# Mutating a minibinder against a DUF3368 domain-containing protein

The target was a DUF3368 domain-containing protein from Gammaproteobacteria. Its binding site spanned helices and loops, mixing exposed hydrophobic side chains with polar groups and several arginines.

Target sequence: MTDQRLIISNTGQLITLEKMTDGYGFIRKLYDLILIPPTVLEELFQGQFVSAEAYLQHYAVADLLEVVEVNQKISPELEPLDIGEQEAIQLALQRGLPLLIEEEAGRTVARQLGVSISGIAGQVLKAFQENLLTAEEALNKLHELFTSRRINTRIYQGLVKTVRQKG

Starting minibinder, 75 residues: DEDLDILFDLGAVDGVQVFANMYGGNLTERQRRLATELAADAKTDEEIDELAEILRKHLPPEVAEEILRKARAAR

Predicted starting complex, target first:
Amino acid sequence: MTDQRLIISNTGQLITLEKMTDGYGFIRKLYDLILIPPTVLEELFQGQFVSAEAYLQHYAVADLLEVVEVNQKISPELEPLDIGEQEAIQLALQRGLPLLIEEEAGRTVARQLGVSISGIAGQVLKAFQENLLTAEEALNKLHELFTSRRINTRIYQGLVKTVRQKG
Amino acid sequence: DEDLDILFDLGAVDGVQVFANMYGGNLTERQRRLATELAADAKTDEEIDELAEILRKHLPPEVAEEILRKARAAR
């Protein structure tokens, strides 16, 4: 019955949004809540802000980011990953939700465990296809991801061509 | 492989569409395997129909039908 649009994220993908022009504003078009384990929130604010509250206020995301405890034991396959990745992947398993994750090792294990994964470039394409971004807005965001080296040249060119064909 | 990982993020239909836009119609054996893996992630008959449209548009008929056959069998 709920129509809430939910996704889980690790730290790296949220840092990507921090560095994009209106990154959090863009992702709000797709999701009502981004669920994160406590370790991810800690990683986001440390080194930049005095507290989690300062981070949430600065980006105006207190109503977007929801901290959720990881209640299940961490699956053994996750042990080689850092703790933030372990918790994000385990939360995705616990909740049956998709996961935004960038790092290759974490993505590989998450897929092996049956977690649906995605990245910010895929979310840009999704938002364009759902008419939440214009073609120009999508192309600008893809260019930002390319210049910050989040996607390689071949992927970037393929995504640009896809947007232009559908726009 | 970086190309493989990111394309899987997109889901079967979008991943295959971006793949087709990256490589065109003359695929190596490795690229055919990648297309097959992407297509095999399809979850519904509607997605299979969309994949068929994309694959038949961009690939020789024999290649497109083999990828579709494998994608249907994977369900």

The binder met this site mainly through its first two helices, and each mutant was made from the best design so far. All structures came from modelling, and the effects on binding were predicted from them rather than measured.

## 1. D14N

The first mutation was D14N, and predicted binding improved. In the binder's second helix, Asp14 had rested against target Leu125, hydrogen-bonded to Gln129 and formed a salt bridge with Lys166. Asparagine, similar in shape but neutral, kept the first two contacts and gave up the salt bridge. Binder Asp3 also lost its hydrogen bond to target Asn152.

Lost contacts do not explain a gain, although a neutral amide may be cheaper to desolvate beside a leucine. D14N was carried forward.

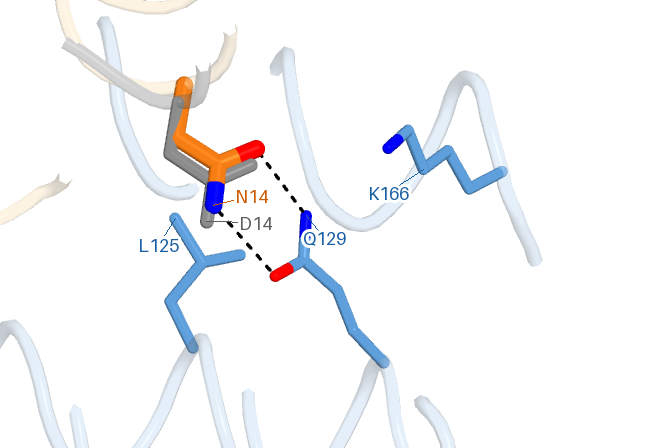
D14N is shown with the old side chain in gray, the new one in orange, and target Leu125, Gln129 and Lys166 in blue. Each close-up shows one of several predicted models, with close polar atoms joined by dashes; some don't hold up in repeat predictions, and the text doesn't count them.

## 2. Q17F

For modelled binding, Q17F was strongly detrimental. Gln17, in the binder's second helix, had only grazed target Thr162 and Gln165, whereas phenylalanine lay against both and reached Lys166. These neighbours are polar, so the ring may have screened them from water without offering hydrogen bonds in return. Gln17 stayed.

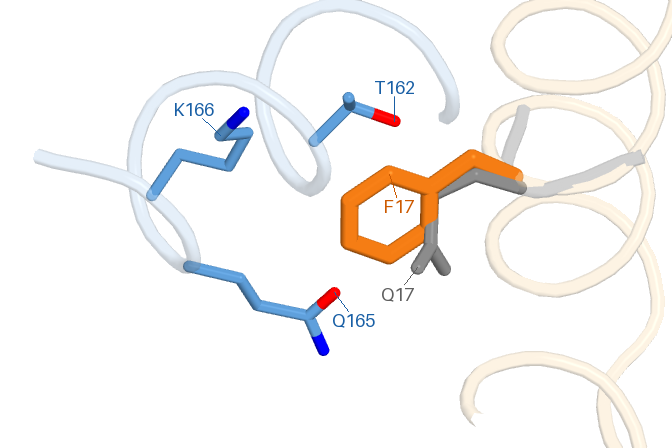
Q17F is shown with target Thr162, Gln165 and Lys166.

## 3. N21A

The N21A mutant was predicted to bind far worse than the best design so far. Asn21, further along the binder's second helix, had sat against target Gly158 and Lys161 while hydrogen-bonding to Thr162 and Gln165. Alanine made only a backbone hydrogen bond to Lys161. Removing the amide probably cost the helix a polar anchor, and the mutation was dropped.

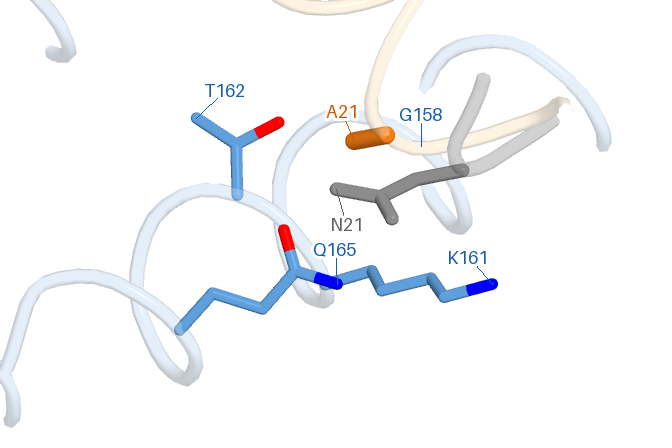
N21A is shown with target Gly158, Lys161, Thr162 and Gln165.

## 4. N21T

With N21T on the binder, computed affinity fell far below that of the best design so far. Threonine touched target Lys161 but reproduced neither of asparagine's hydrogen bonds, nor its contact with Gly158. Polarity alone was apparently insufficient: threonine's hydroxyl sits closer to the backbone and may not have reached the same partners.

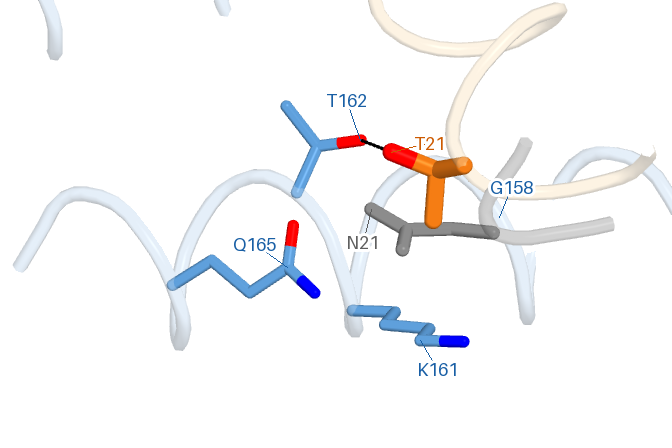
N21T appears beside target Gly158, Lys161, Thr162 and Gln165.

## 5. I6L and M22Q

The mutant carrying I6L and M22Q was expected to bind much more weakly than the best design so far. Binder Ile6, in the first helix, and Met22, in the second, had both pressed against target Ile155, with Met22 also contacting Arg154. Leu6 merely brushed Ile155 and Arg107. Gln22 stayed against Arg154 and hydrogen-bonded to its backbone, but left Ile155. Binder Asn21 also lost contact with target Gly158.

Poorer hydrophobic cover for Ile155 was a plausible cause, though neither mutation was tested alone. Both were discarded.

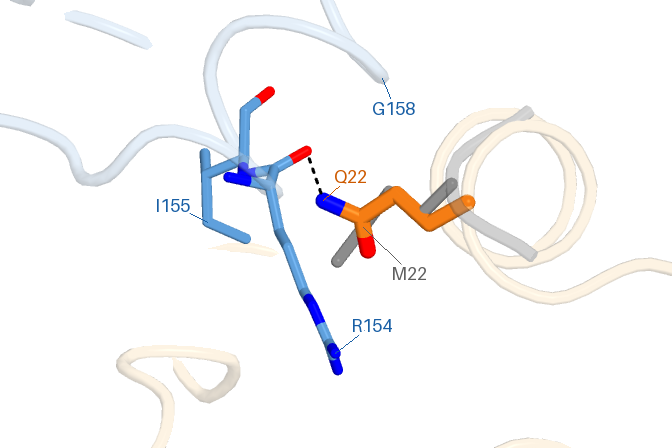
M22Q is shown with target Arg154, Ile155 and Gly158.

## 6. N21L

Next came N21L, and predicted binding worsened. Leucine is close to asparagine in size, but its side chain cannot hydrogen-bond, and it retained only the contact with target Lys161. Elsewhere, binder Leu10 gained contact with target Leu159, while binder Val18 lost target Thr162. The missing bonds to Thr162 and Gln165 were the likeliest cost, and the D14N mutant remained the best design so far.

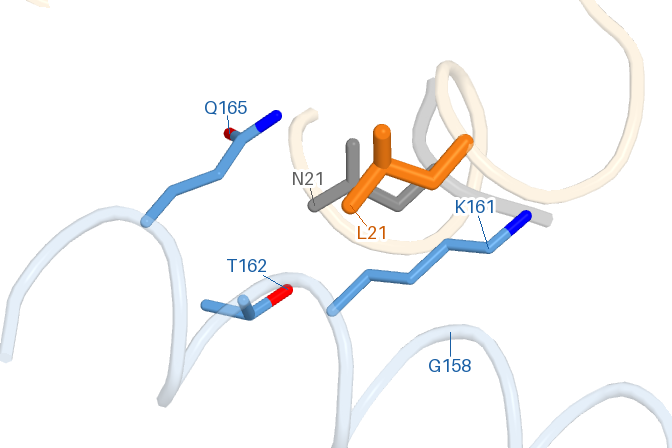
N21L is shown with target Gly158, Lys161, Thr162 and Gln165.

## 7. I6D and M22K

Together, I6D and M22K were highly detrimental to predicted binding. The mutant could not be placed reliably on the target, so its contacts were unknown. Both original side chains had covered target Ile155, and charged replacements would presumably suit that greasy surface poorly. Their separate effects could not be resolved, and neither was kept.

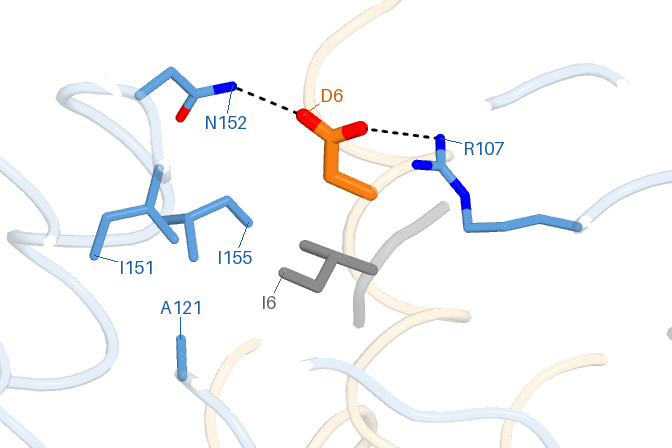
I6D is shown with target Arg107, Ala121, Ile151, Asn152 and Ile155.

## 8. E2D and Q17P

The mutant with E2D and Q17P bound far worse, according to the prediction. Binder Glu2, in the first helix, had made only glancing contact with target Asn152, as had binder Gln17 with target Thr162 and Gln165. No trustworthy bound arrangement emerged for the mutant. Proline lacks the backbone NH that a helix needs and may have disrupted the second helix, although E2D could also have contributed. Both were dropped.

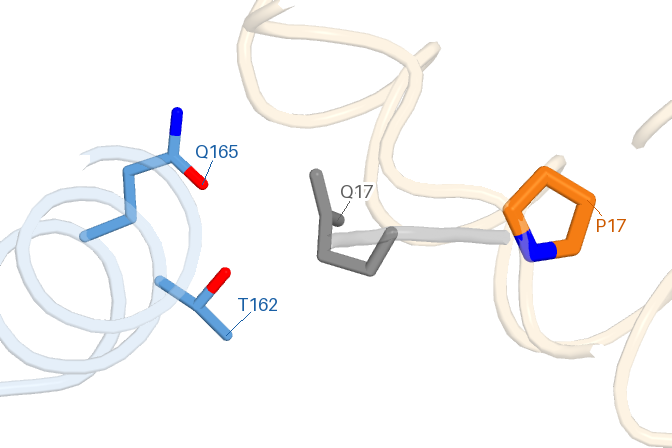
Q17P is shown with target Thr162 and Gln165, with the mutant overlaid on the earlier design's pose.

## 9. D9T and D41H

With D9T and D41H on the binder, predicted affinity rose above that of the best design so far. Asp9, in the binder's first helix, had formed salt bridges with target Arg107 and Arg111 and touched Ser118. Threonine gave up those bridges, nestled against the target loop at Ile117 and Ser118, and made a backbone hydrogen bond to Ser118. Binder Leu10 also gained contact with target Leu159.

In the binder's third helix, Asp41 had no consistent partner, and His41 only skimmed target Arg111. A closer fit to the loop may have driven the gain, but the pair shared the credit. Both were carried forward with D14N.

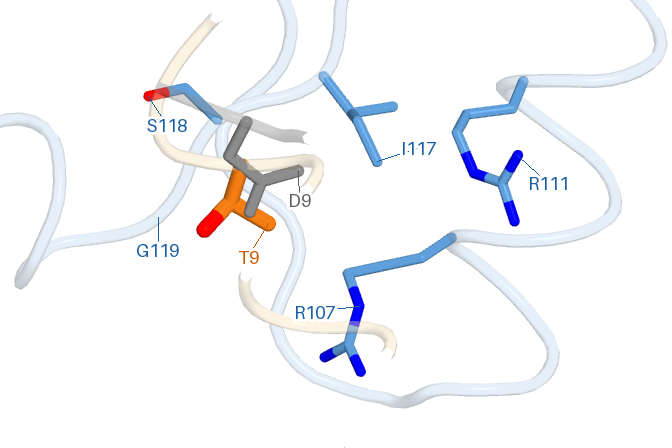
D9T is shown with target Arg107, Arg111, Ile117, Ser118 and Gly119.

## 10. L10N and E37Y

Combining L10N and E37Y was expected to weaken binding greatly. Leu10, in the binder's first helix, had lain against target Ala121 and Leu159, whereas Asn10 met Lys126. In the third helix, Glu37 had formed a salt bridge with target Arg111, while Tyr37 leaned on that arginine and hydrogen-bonded to the backbone of Val115 and Ile117.

The whole binder shifted. Its Asn14 and His41 gained contacts with target Gln129 and Ser116, respectively, but its Phe8 left Arg111 and its Thr9 lost the bond to Ser118. Either a lost hydrophobic anchor or the bulky new ring could have displaced it. Neither mutation was retained.

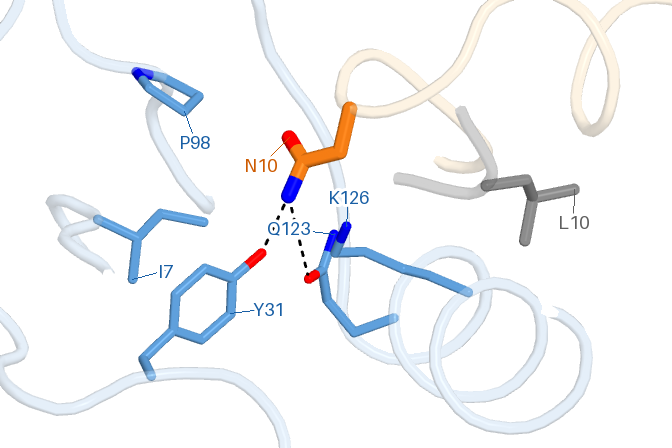
L10N is shown with target Ile7, Tyr31, Pro98, Gln123 and Lys126, with the old binder overlaid on the new pose.

## 11. N21L

N21L was tried again, now alongside Thr9 and His41, and predicted binding worsened sharply. Leucine touched target Lys161 and Thr162 but lost the hydrogen bonds to Thr162 and Gln165. Binder Thr9 and Val18 parted from target Ile117 and Thr162, respectively. Binder Ile6 picked up target Ile151, and binder Asp5 approached the like-charged target Glu104. In this background too, nonpolar contact seemed a poor substitute for the amide.

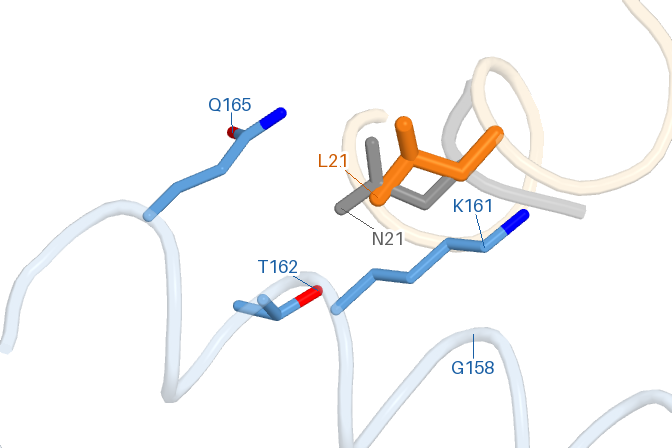
N21L appears beside target Gly158, Lys161, Thr162 and Gln165.

## 12. N21E

For computed binding, N21E was severely detrimental. Glutamate kept the contact with target Lys161 and the hydrogen bond to Gln165, but not the bond to Thr162, which binder Val18 also stopped touching. No salt bridge to Lys161 appeared. Every replacement tried at binder position 21 lost the Thr162 hydrogen bond, suggesting that this was central to asparagine's advantage. Asn21 stayed.

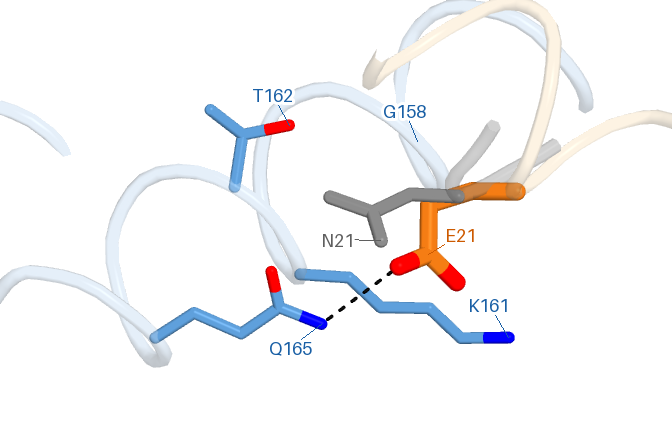
N21E is shown with target Gly158, Lys161, Thr162 and Gln165.

## 13. F8Y and T9D

The mutant with F8Y and T9D was predicted to bind worse than the best design so far. Phe8, in the binder's first helix, had rested on target Arg111, which tyrosine scarcely reached. Asp9 regained a salt bridge to Arg111 and still touched Ile117 and Ser118, but lacked the backbone hydrogen bond. Binder Leu10 and Gln17 lost target Leu159 and Thr162, respectively.

This fitted the idea that seating against the loop mattered more than charge pairing, although F8Y confounded the comparison. Both mutations were dropped.

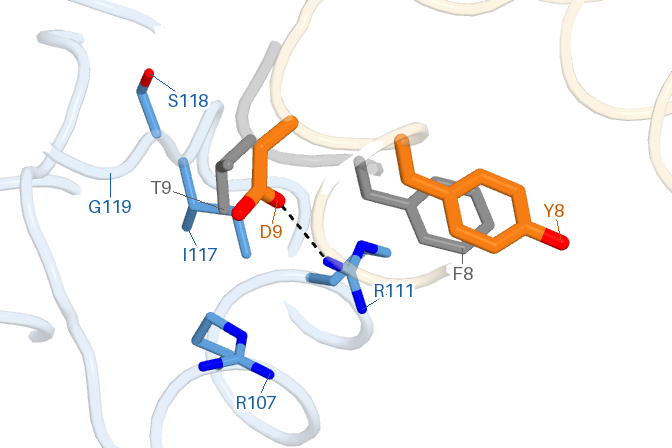
T9D and F8Y are shown with target Arg107, Arg111, Ile117, Ser118 and Gly119.

## 14. T9S

With T9S alone, modelled affinity decreased relative to the best design so far. Serine preserved both the packing and the backbone hydrogen bond with target Ser118, but lost Ile117. Binder Asp5 lost its salt bridge to target Arg107 and neared Glu104, while binder Asp3 gained a salt bridge to target Arg154 and contact with Ile155. Threonine's extra methyl group probably helped fill the space beside the loop, and Thr9 was retained.

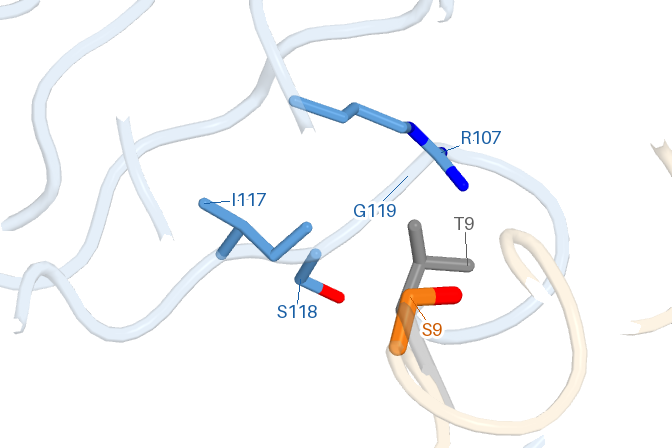
T9S is shown with target Arg107, Ile117, Ser118 and Gly119.

## 15. F8L

The F8L mutant was expected to bind more tightly than the best design so far. Leucine lay against target Arg111, as phenylalanine had. Binder Asp3 gained a salt bridge to target Arg154 and contact with Ile155, while binder Asp5 neared target Glu104. Binder Thr9, Gln17 and Tyr23 lost contact with target Ile117, Thr162 and Arg154, respectively.

The same Asp3 gains had accompanied T9S, so the contacts did not clearly explain this result. The smaller, helix-friendly leucine may simply have fitted more comfortably. F8L was kept.

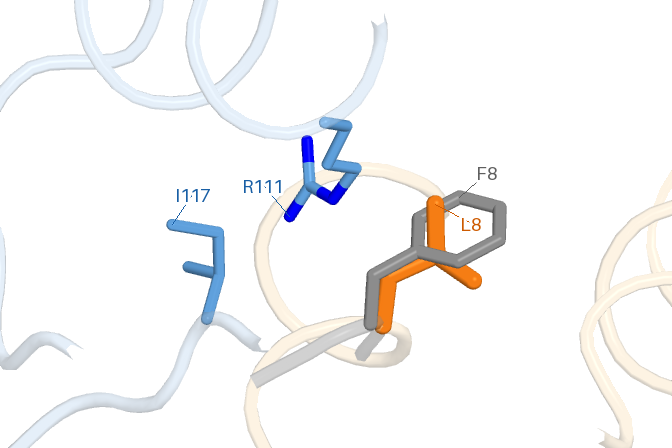
F8L is shown with target Arg111 and Ile117.

## The final design and what the target wanted

The best design overall carried F8L, D9T, D14N and D41H. It was predicted to bind far better than the start, with a confidently modelled interface.

Final sequence: DEDLDILLTLGAVNGVQVFANMYGGNLTERQRRLATELAAHAKTDEEIDELAEILRKHLPPEVAEEILRKARAAR

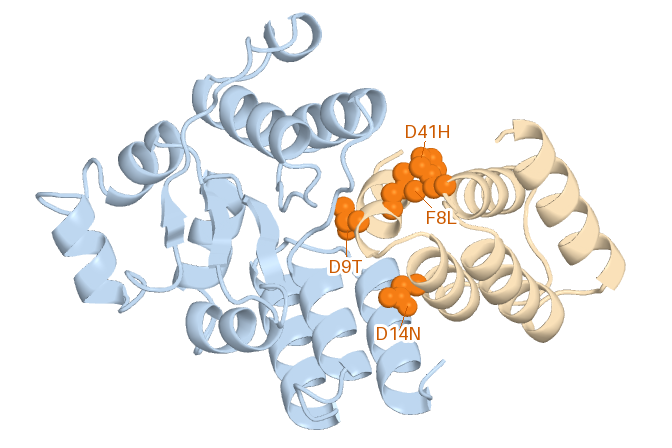
The final complex is shown with the target in pale blue, the binder in pale orange, and side chains that differ from the start as orange spheres.

The predictions favored a hydrophobic centre, with binder Ile6, Leu7 and Met22 around target Ile155, and binder Leu10 and Val18 against target Leu159. Polar or charged replacements at positions 6, 10 and 22 fared badly, though always within double mutants.

Around that centre, they favored compact, neutral polar side chains on the binder: Asn21 bonding to target Thr162, Asn14 to Gln129, and Thr9 to Ser118. Leucine suited position 8, beside target Arg111, better than phenylalanine did. Binder Asp3 and Asp5 paired with target arginines, but neither was mutated.

The predictions argued against replacing Asn21, trimming Thr9 to serine, or placing phenylalanine, and probably proline, at position 17. They also gave little reason to preserve every salt bridge, since two of the improvements gave some up.